# Substitutions in a minibinder against chorismate mutase

The target was chorismate mutase from Pseudomonadota.

Target sequence: MKIDCNVPKTARLACALLLAAACALPAHAEEGALAPLIRHLADRLVTADQVALSKWDSGQPVYDAAREAQVIANVSGEAPAYGLAPVDVGSVFADQIEANKEVQYALLNDWRRAGAAPQAQRQSLRDVIRPRLDGLQKSILQALRDAAPARGRADCPVQVAKEVERVTREQSLDTLHRIALDRATARLCVAH

Starting binder sequence: MTVREFLEKIHELAQRNPGYKREIYEDAMRLSHKAQQELPFDKPDEALDKILESLTEKYDRLR

In silico complex, binder last:
């Protein structure tokens, strides 16, 4: 009895420290349920740079009403298979399309004012970028399903802001892409 | 102003009016879509200046 009693104070501190250390082992990982979703949204957003380069080279307009409507119709049609409301998914993807266009317009505007686009390696819009967007569509739908509880919480707007800041750091997003990511995430929280 | 400058100013407006962030971005895009989609890119667009002024007055009044 006295052996165990004399150790409890230091053992309590050691046990508390060990428990705290075990709970704090992933000290660099402070992310919520929205993090995978917002990473996928950022991944979708950064495709804008290559889309803008393709549009610079081809002279095609950024706005493509038929393509944009097709994307919304396709993703809204897929929404029920993920347990998601078509109108909600349509709104989230409308924000993705608009944020992506904001980056494209800003880059093309800058390049026209400078007289040149960057000498970056081009990726094919048809053969590389659009298939990547299709894959990201499925990843985003899955992440929207997985994030549904977090999207409905009262603190959802605070958590979105925190995860946008985290993803901005992780991916080293510049001011333009950070602002566009804020636009892309505008309708992630379900209104109460 | 340029498209980039406009987006930066809209972001600043949204940050100081966080309860209206969605509405600010939606209004900004709706009102500026022609300037962003159809206008020449080789010079600043004065329509963006007027849109920003209008939105600033609208939302700062609500604070």
């Amino acid at each position: 009895m006295k052996i165990d009693c004399n150790v409890p104070k230091t053992a309590r501190l050691a046990c508390a420290l060990l428990l705290a250390a075990a709970c704090a082992l992933p000290a660099h990982a402070e992310e919520g349920a929205l993090a995978p979703l917002i990473r996928h949204l950022a991944d979708r957003l950064v495709t804008a740079d290559q889309v803008a380069l393709s549009k610079w080279d081809s002279g095609q307009p950024v706005y493509d009403a038929a393509r944009e409507a097709q994307v919304i119709a396709n993703v809204s049609g897929e929404a029920p298979a993920y347990g998601l409301a078509p109108v909600d998914v349509g709104s989230v993807f409308a924000d993705q399309i608009e944020a992506n266009k904001e980056v494209q317009y800003a880059l093309l505007n800058d390049w026209r004012r400078a007289g040149a686009a960057p000498q970056a390696q081009r990726q094919s819009l048809r053969d590389v970028i659009r298939p990547r967007l299709d894959g990201l569509q499925k990843s985003i739908l899955q992440a929207l399903r997985d994030a549904a509880p977090a999207r409905g919480r009262a603190d959802c707007p605070v958590q979105v802001a925190k995860e946008v800041e985290r993803v901005t750091r992780e991916q080293s997003l510049d001011t333009l892409h950070r602002i566009a990511l804020d636009r892309a995430t505008a309708r992630l929280c379900v209104a109460h | 102003m340029t498209v980039r400058e406009f987006l930066e100013k809209i972001h600043e407006l949204a940050q100081r009016n966080p309860g209206y962030k969605r509405e600010i971005y939606e209004d900004a895009m709706r009102l500026s879509h022609k300037a962003q989609q159809e206008l020449p890119f080789d010079k600043p667009d004065e329509a963006l200046d007027k849109i920003l002024e209008s939105l600033t007055e609208k939302y700062d009044r609500l604070r």

All structures and outcomes below were computed and remain predictions, untested by experiment.

## Arginine 4 to isoleucine, aspartate 42 to asparagine

Isoleucine replaced binder Arg4, which formed a salt bridge with target Asp110 and lay against Leu176, and asparagine replaced binder Asp42, which had no steady contact. The change was predicted to hurt binding severely. No reliable complex emerged, possibly because isoleucine could not pair with Asp110.

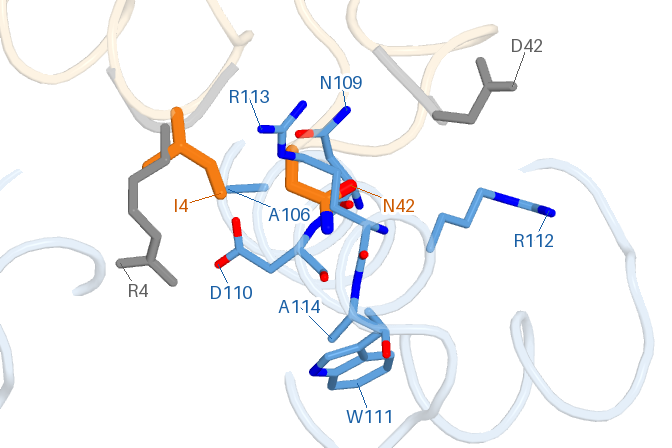
Arginine 4 to isoleucine and aspartate 42 to asparagine near target Asp110 and Arg113, with old side chains gray, new ones orange and target residues blue. In every panel, a dashed line is a polar contact in that particular model; a bond that most other predictions lack is treated as absent in the text.

## Arginine 4 to lysine, leucine 7 to isoleucine

Binder Arg4, the partner of target Asp110, became lysine, while binder Leu7, which rested on target Glu102, became isoleucine. Predicted affinity turned out far lower, and the binder's placement was uncertain. Lysine's shorter reach or isoleucine's different branching may have spoiled the fit.

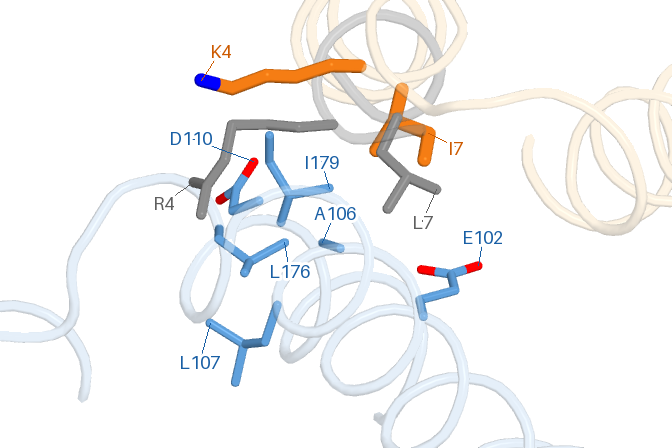
Arginine 4 to lysine and leucine 7 to isoleucine near target Glu102 and Asp110.

## Valine 3 to leucine, glutamate 8 to isoleucine

Leucine replaced binder Val3, which touched target Tyr105 and Ala106, and isoleucine replaced binder Glu8, which touched target Ile179. The candidate lost much of its computed affinity and had no dependable pose. Crowding at position 3 was plausible, but neither substitution was tested alone.

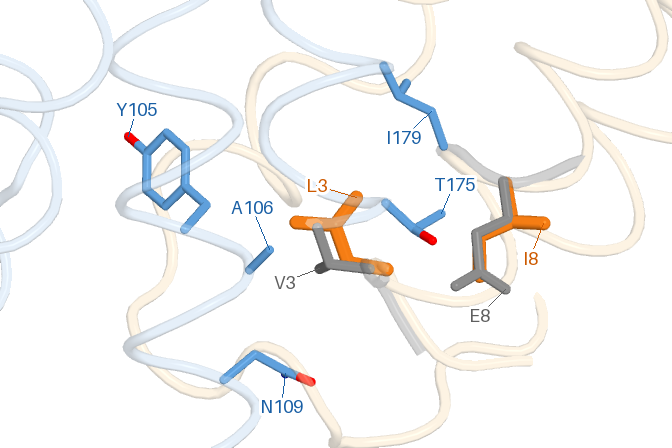
Valine 3 to leucine and glutamate 8 to isoleucine near target Tyr105, Ala106 and Ile179.

## Lysine 21 to isoleucine

Binder Lys21, salt-bridged to target Asp182, became isoleucine. This left the modelled hold far looser than the working design's, with no settled binding position. The target carboxylate probably needed a polar partner, which a hydrocarbon side chain could not supply.

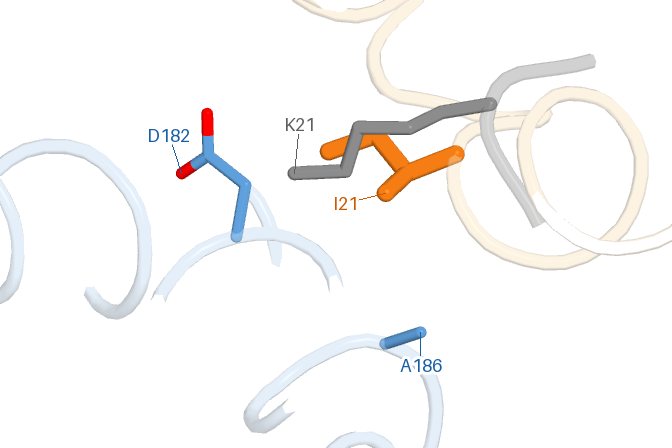
Lysine 21 to isoleucine near target Asp182 and Ala186.

## Histidine 11 to leucine, lysine 21 to asparagine

Binder His11, which lay against target Ile179, became leucine, and binder Lys21, paired with target Asp182, became asparagine. Expected affinity was sharply down, and no contacts could be trusted. The short, neutral asparagine may have failed to reach Asp182, although losing histidine could also have mattered.

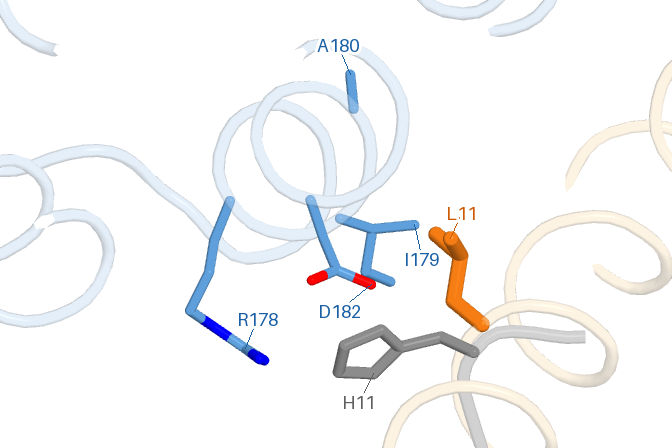
Histidine 11 to leucine near target Ile179 and Asp182.

## Valine 3 to histidine, methionine 29 to lysine

Histidine replaced binder Val3, beside target Tyr105 and Ala106, and lysine replaced binder Met29, which rested on target Glu102. The change hurt predicted binding and gave no convincing complex. Both substitutions put polar groups at nonpolar binder positions, which may have weakened packing.

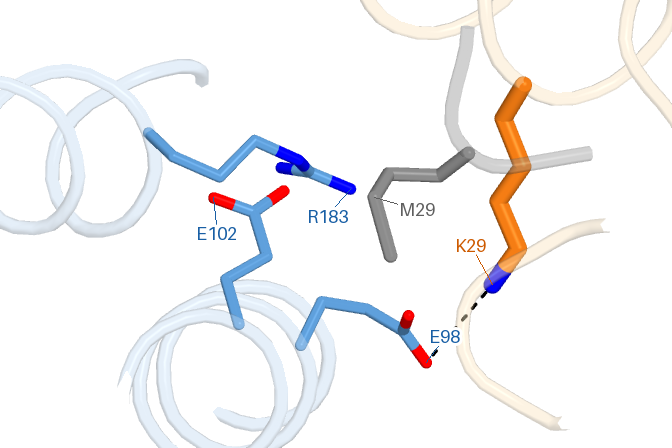
Methionine 29 to lysine near target Glu98, Glu102 and Arg183.

## Arginine 22 to proline

Binder Arg22, which lay against target Arg187, became proline. Computed affinity came out far lower, with the pose unresolved. Proline lacks a backbone amide hydrogen and may have distorted the binder's second helix. The starting sequence remained the working design.

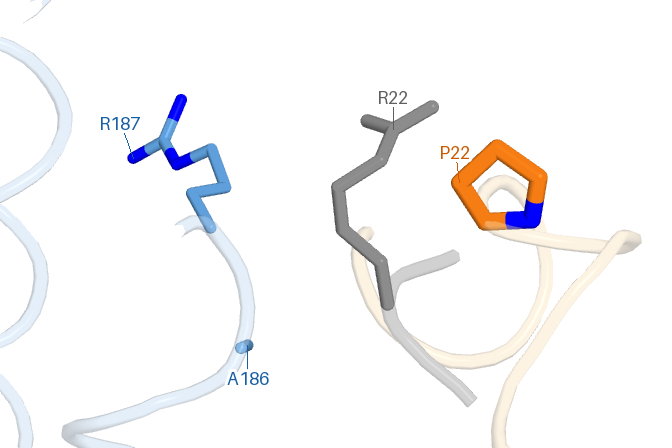
Arginine 22 to proline near target Ala186 and Arg187.

## Lysine 21 to arginine, histidine 33 to glutamate

Arginine replaced binder Lys21, the partner of target Asp182, and glutamate replaced binder His33, which had no consistent contact. The candidate gained greatly in predicted affinity and became the working design.

Binder Glu33 formed a salt bridge with target Lys101, packed against Tyr63 and Tyr105, and hydrogen-bonded to the latter, despite the nearby negative charge of target Glu68. Binder Arg21 traded the salt bridge for a hydrogen bond to the Asp182 backbone. Binder Val3 gained a backbone hydrogen bond with target Asn109, binder Met29 reached target Lys101 and Tyr105, and binder Tyr25 released Asp182. The Glu33 network seemed the likelier cause, but it was not isolated.

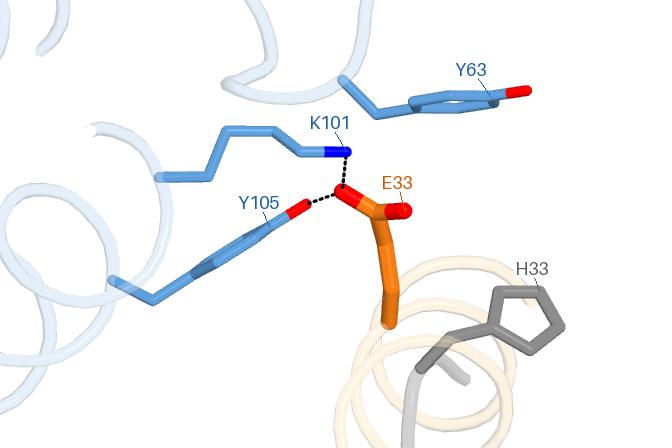
Histidine 33 to glutamate near target Tyr63, Lys101 and Tyr105.

## Arginine 4 to leucine, glutamate 8 to serine

Binder Arg4, still engaging target Asp110 and Leu176, became leucine, and binder Glu8, against target Ile179, became serine. The pair left the predicted hold much looser and the binder without a reliable placement. Loss of the salt bridge was a likely cause, perhaps compounded by serine's smaller packing surface.

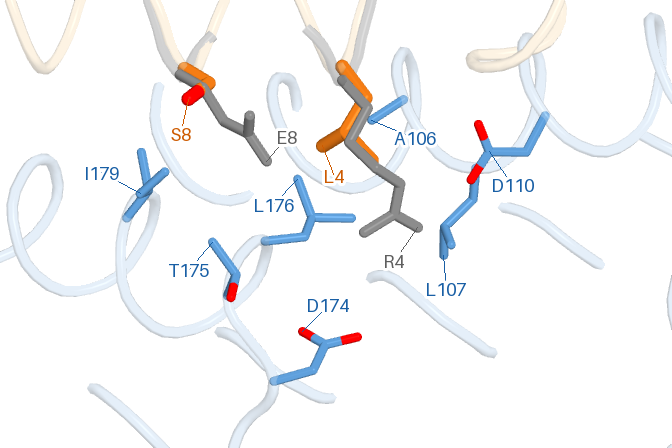
Arginine 4 to leucine and glutamate 8 to serine near target Asp110, Leu176 and Ile179.

## Glutamate 26 to aspartate

Binder Glu26, which only grazed target Arg183 and Arg187, was shortened to aspartate. Predicted affinity stayed about level, and the substitution was not kept. Binder Asp26 formed a salt bridge with Arg183 but sat near target Asp95, so attraction and repulsion may have cancelled.

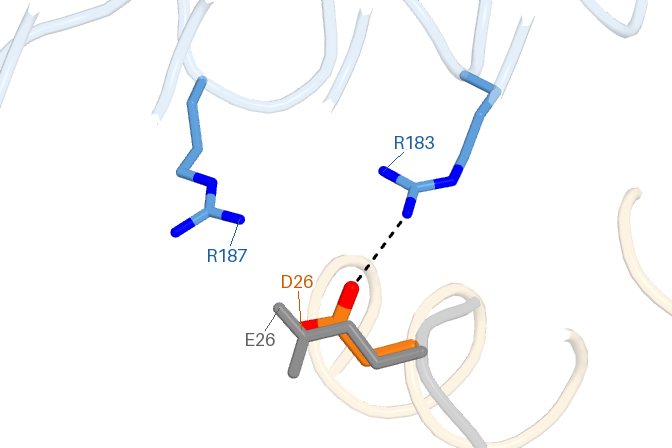
Glutamate 26 to aspartate near target Arg183 and Arg187.

## Arginine 4 to valine

Valine replaced binder Arg4, which contacted target Asp110 and Leu176. This single change badly hurt modelled binding and yielded no credible pose. Together with the isoleucine, lysine and leucine candidates, it suggested that the site needed arginine's length and charged guanidinium group.

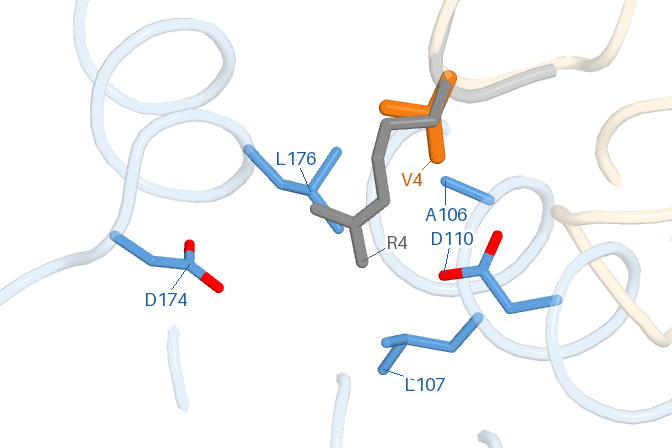
Arginine 4 to valine near target Asp110 and Leu176.

## Leucine 7 to phenylalanine, glutamine 36 to isoleucine

Binder Leu7, against target Glu102, became phenylalanine, and binder Gln36, against target Tyr105, became isoleucine. Predicted affinity turned out higher, and both were carried forward.

Each new residue kept its predecessor's partner. Binder Tyr25 and Gln37 picked up target Ala186 and Tyr105, respectively, while binder Met29 lost target Glu98 and Lys101. Fuller nonpolar packing from either substitution could have explained the gain.

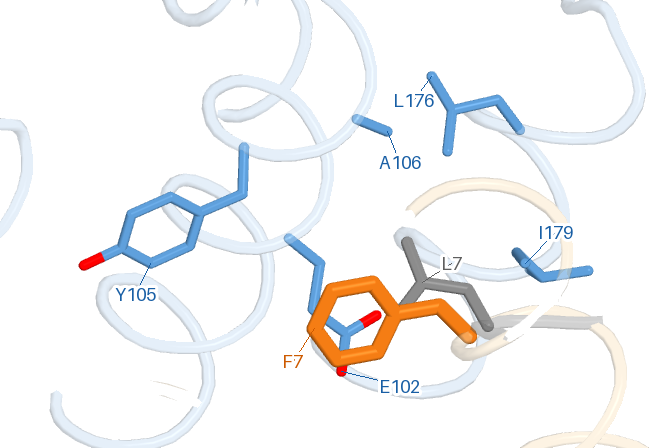
Leucine 7 to phenylalanine near target Glu102, Ala106 and Ile179.

## Phenylalanine 7 to arginine

Binder Phe7, resting on target Glu102, became arginine. The candidate lost much of its expected affinity and could not be placed with confidence. Despite the glutamate's charge, this patch apparently favored nonpolar packing over a positive partner.

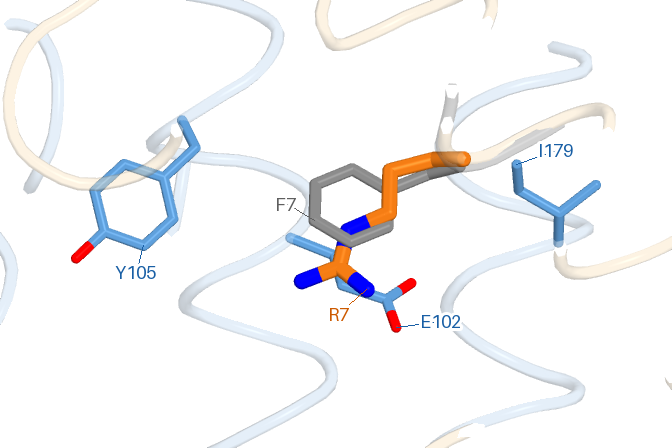
Phenylalanine 7 to arginine near target Glu102, Tyr105 and Ile179.

## Proline 44 to leucine

Leucine replaced Pro44, which sat in the binder's third helix without a lasting target contact. The substitution tightened the predicted hold and entered the working design.

Binder Leu44 merely brushed target Asn109. Binder Met29 regained target Lys101, while the recently added contacts of binder Tyr25 and Gln37 disappeared. These shifts did not explain the gain; removing proline may have steadied the helix.

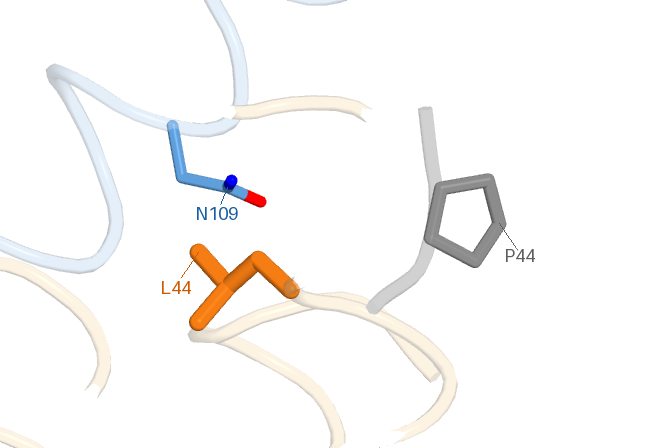
Proline 44 to leucine near target Asn109.

## Histidine 11 to tyrosine, arginine 22 to tyrosine

Tyrosines replaced binder His11, which touched target Ile179 and now hydrogen-bonded to Asp182, and binder Arg22, which sat near the like-charged target Arg187. Computed affinity was essentially flat, and neither was kept.

Binder Tyr11 retained the packing but hydrogen-bonded to target Arg178, and binder Tyr22 packed against and hydrogen-bonded to Arg187. Target Asp182 gained a salt bridge from binder Arg21 and a hydrogen bond from binder Tyr25. Why these additions brought no benefit was unclear.

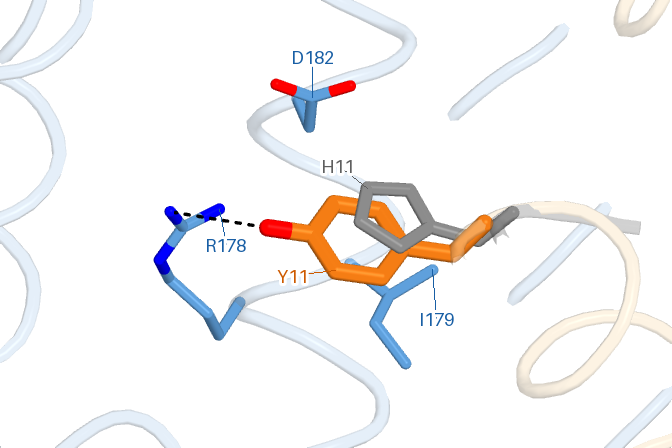
Histidine 11 to tyrosine near target Arg178, Ile179 and Asp182.

## Histidine 11 to asparagine, arginine 22 to tyrosine

Binder His11, on target Ile179 and Asp182, became asparagine, and binder Arg22, near target Arg187, again became tyrosine. The change was roughly neutral for predicted binding and was not adopted. Binder Asn11 preserved the Ile179 contact and Asp182 hydrogen bond, probably standing in for histidine. Binder Tyr22 engaged Arg187 as before, and binder Tyr25 reached target Ala186.

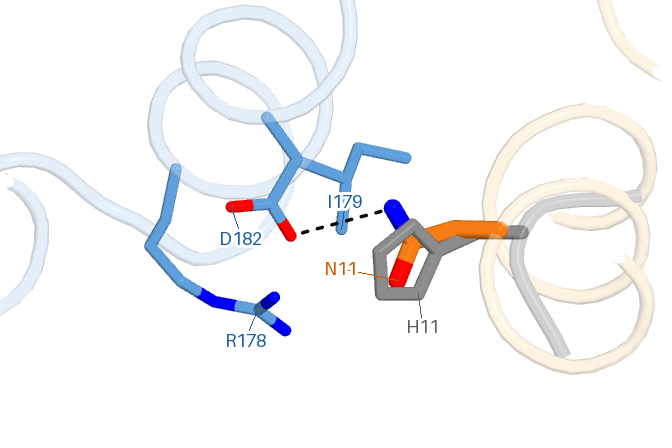
Histidine 11 to asparagine near target Arg178, Ile179 and Asp182.

## Final design and target preferences

The best design combined lysine 21 to arginine, histidine 33 to glutamate, leucine 7 to phenylalanine, glutamine 36 to isoleucine and proline 44 to leucine. It was predicted to bind far better than the starting binder, through a confidently modelled interface.

Final sequence: MTVREFFEKIHELAQRNPGYRREIYEDAMRLSEKAIQELPFDKLDEALDKILESLTEKYDRLR

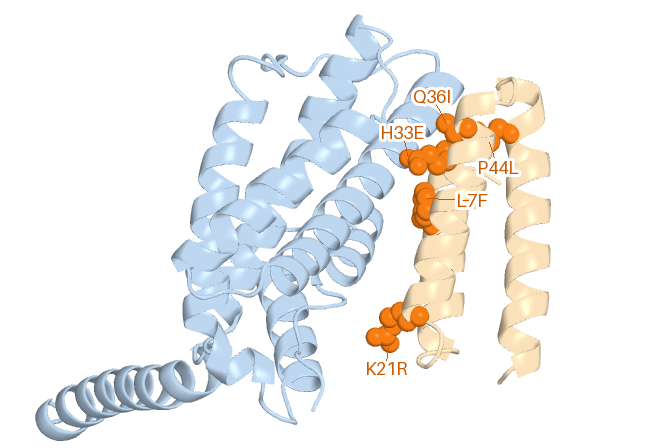
The final complex, with the target pale blue, the binder pale orange and side chains differing from the start as orange spheres.

In the binder's first helix, the predictions favored arginine at position 4 for target Asp110, valine at 3 against target Tyr105 and Ala106, and a large nonpolar residue at 7 against target Glu102. Position 11 accepted several hydrogen-bonding side chains that also covered target Ile179.

In the second helix, they favored a long, basic residue at 21, although Arg21 had no steady contact in the final model, and methionine at 29, glutamate at 33 and isoleucine at 36 around target Tyr105, with the glutamate pairing with target Lys101. In the third, binder Phe41 and Asp45 engaged target Arg113, and leucine was preferred to proline at 44. The preferences at 3, 11, 29, 33 and 36 rested only on paired substitutions.

The predictions argued against replacing binder Arg4, placing arginine at 7 or a nonpolar residue at 21, and having proline at helical positions 22 or 44.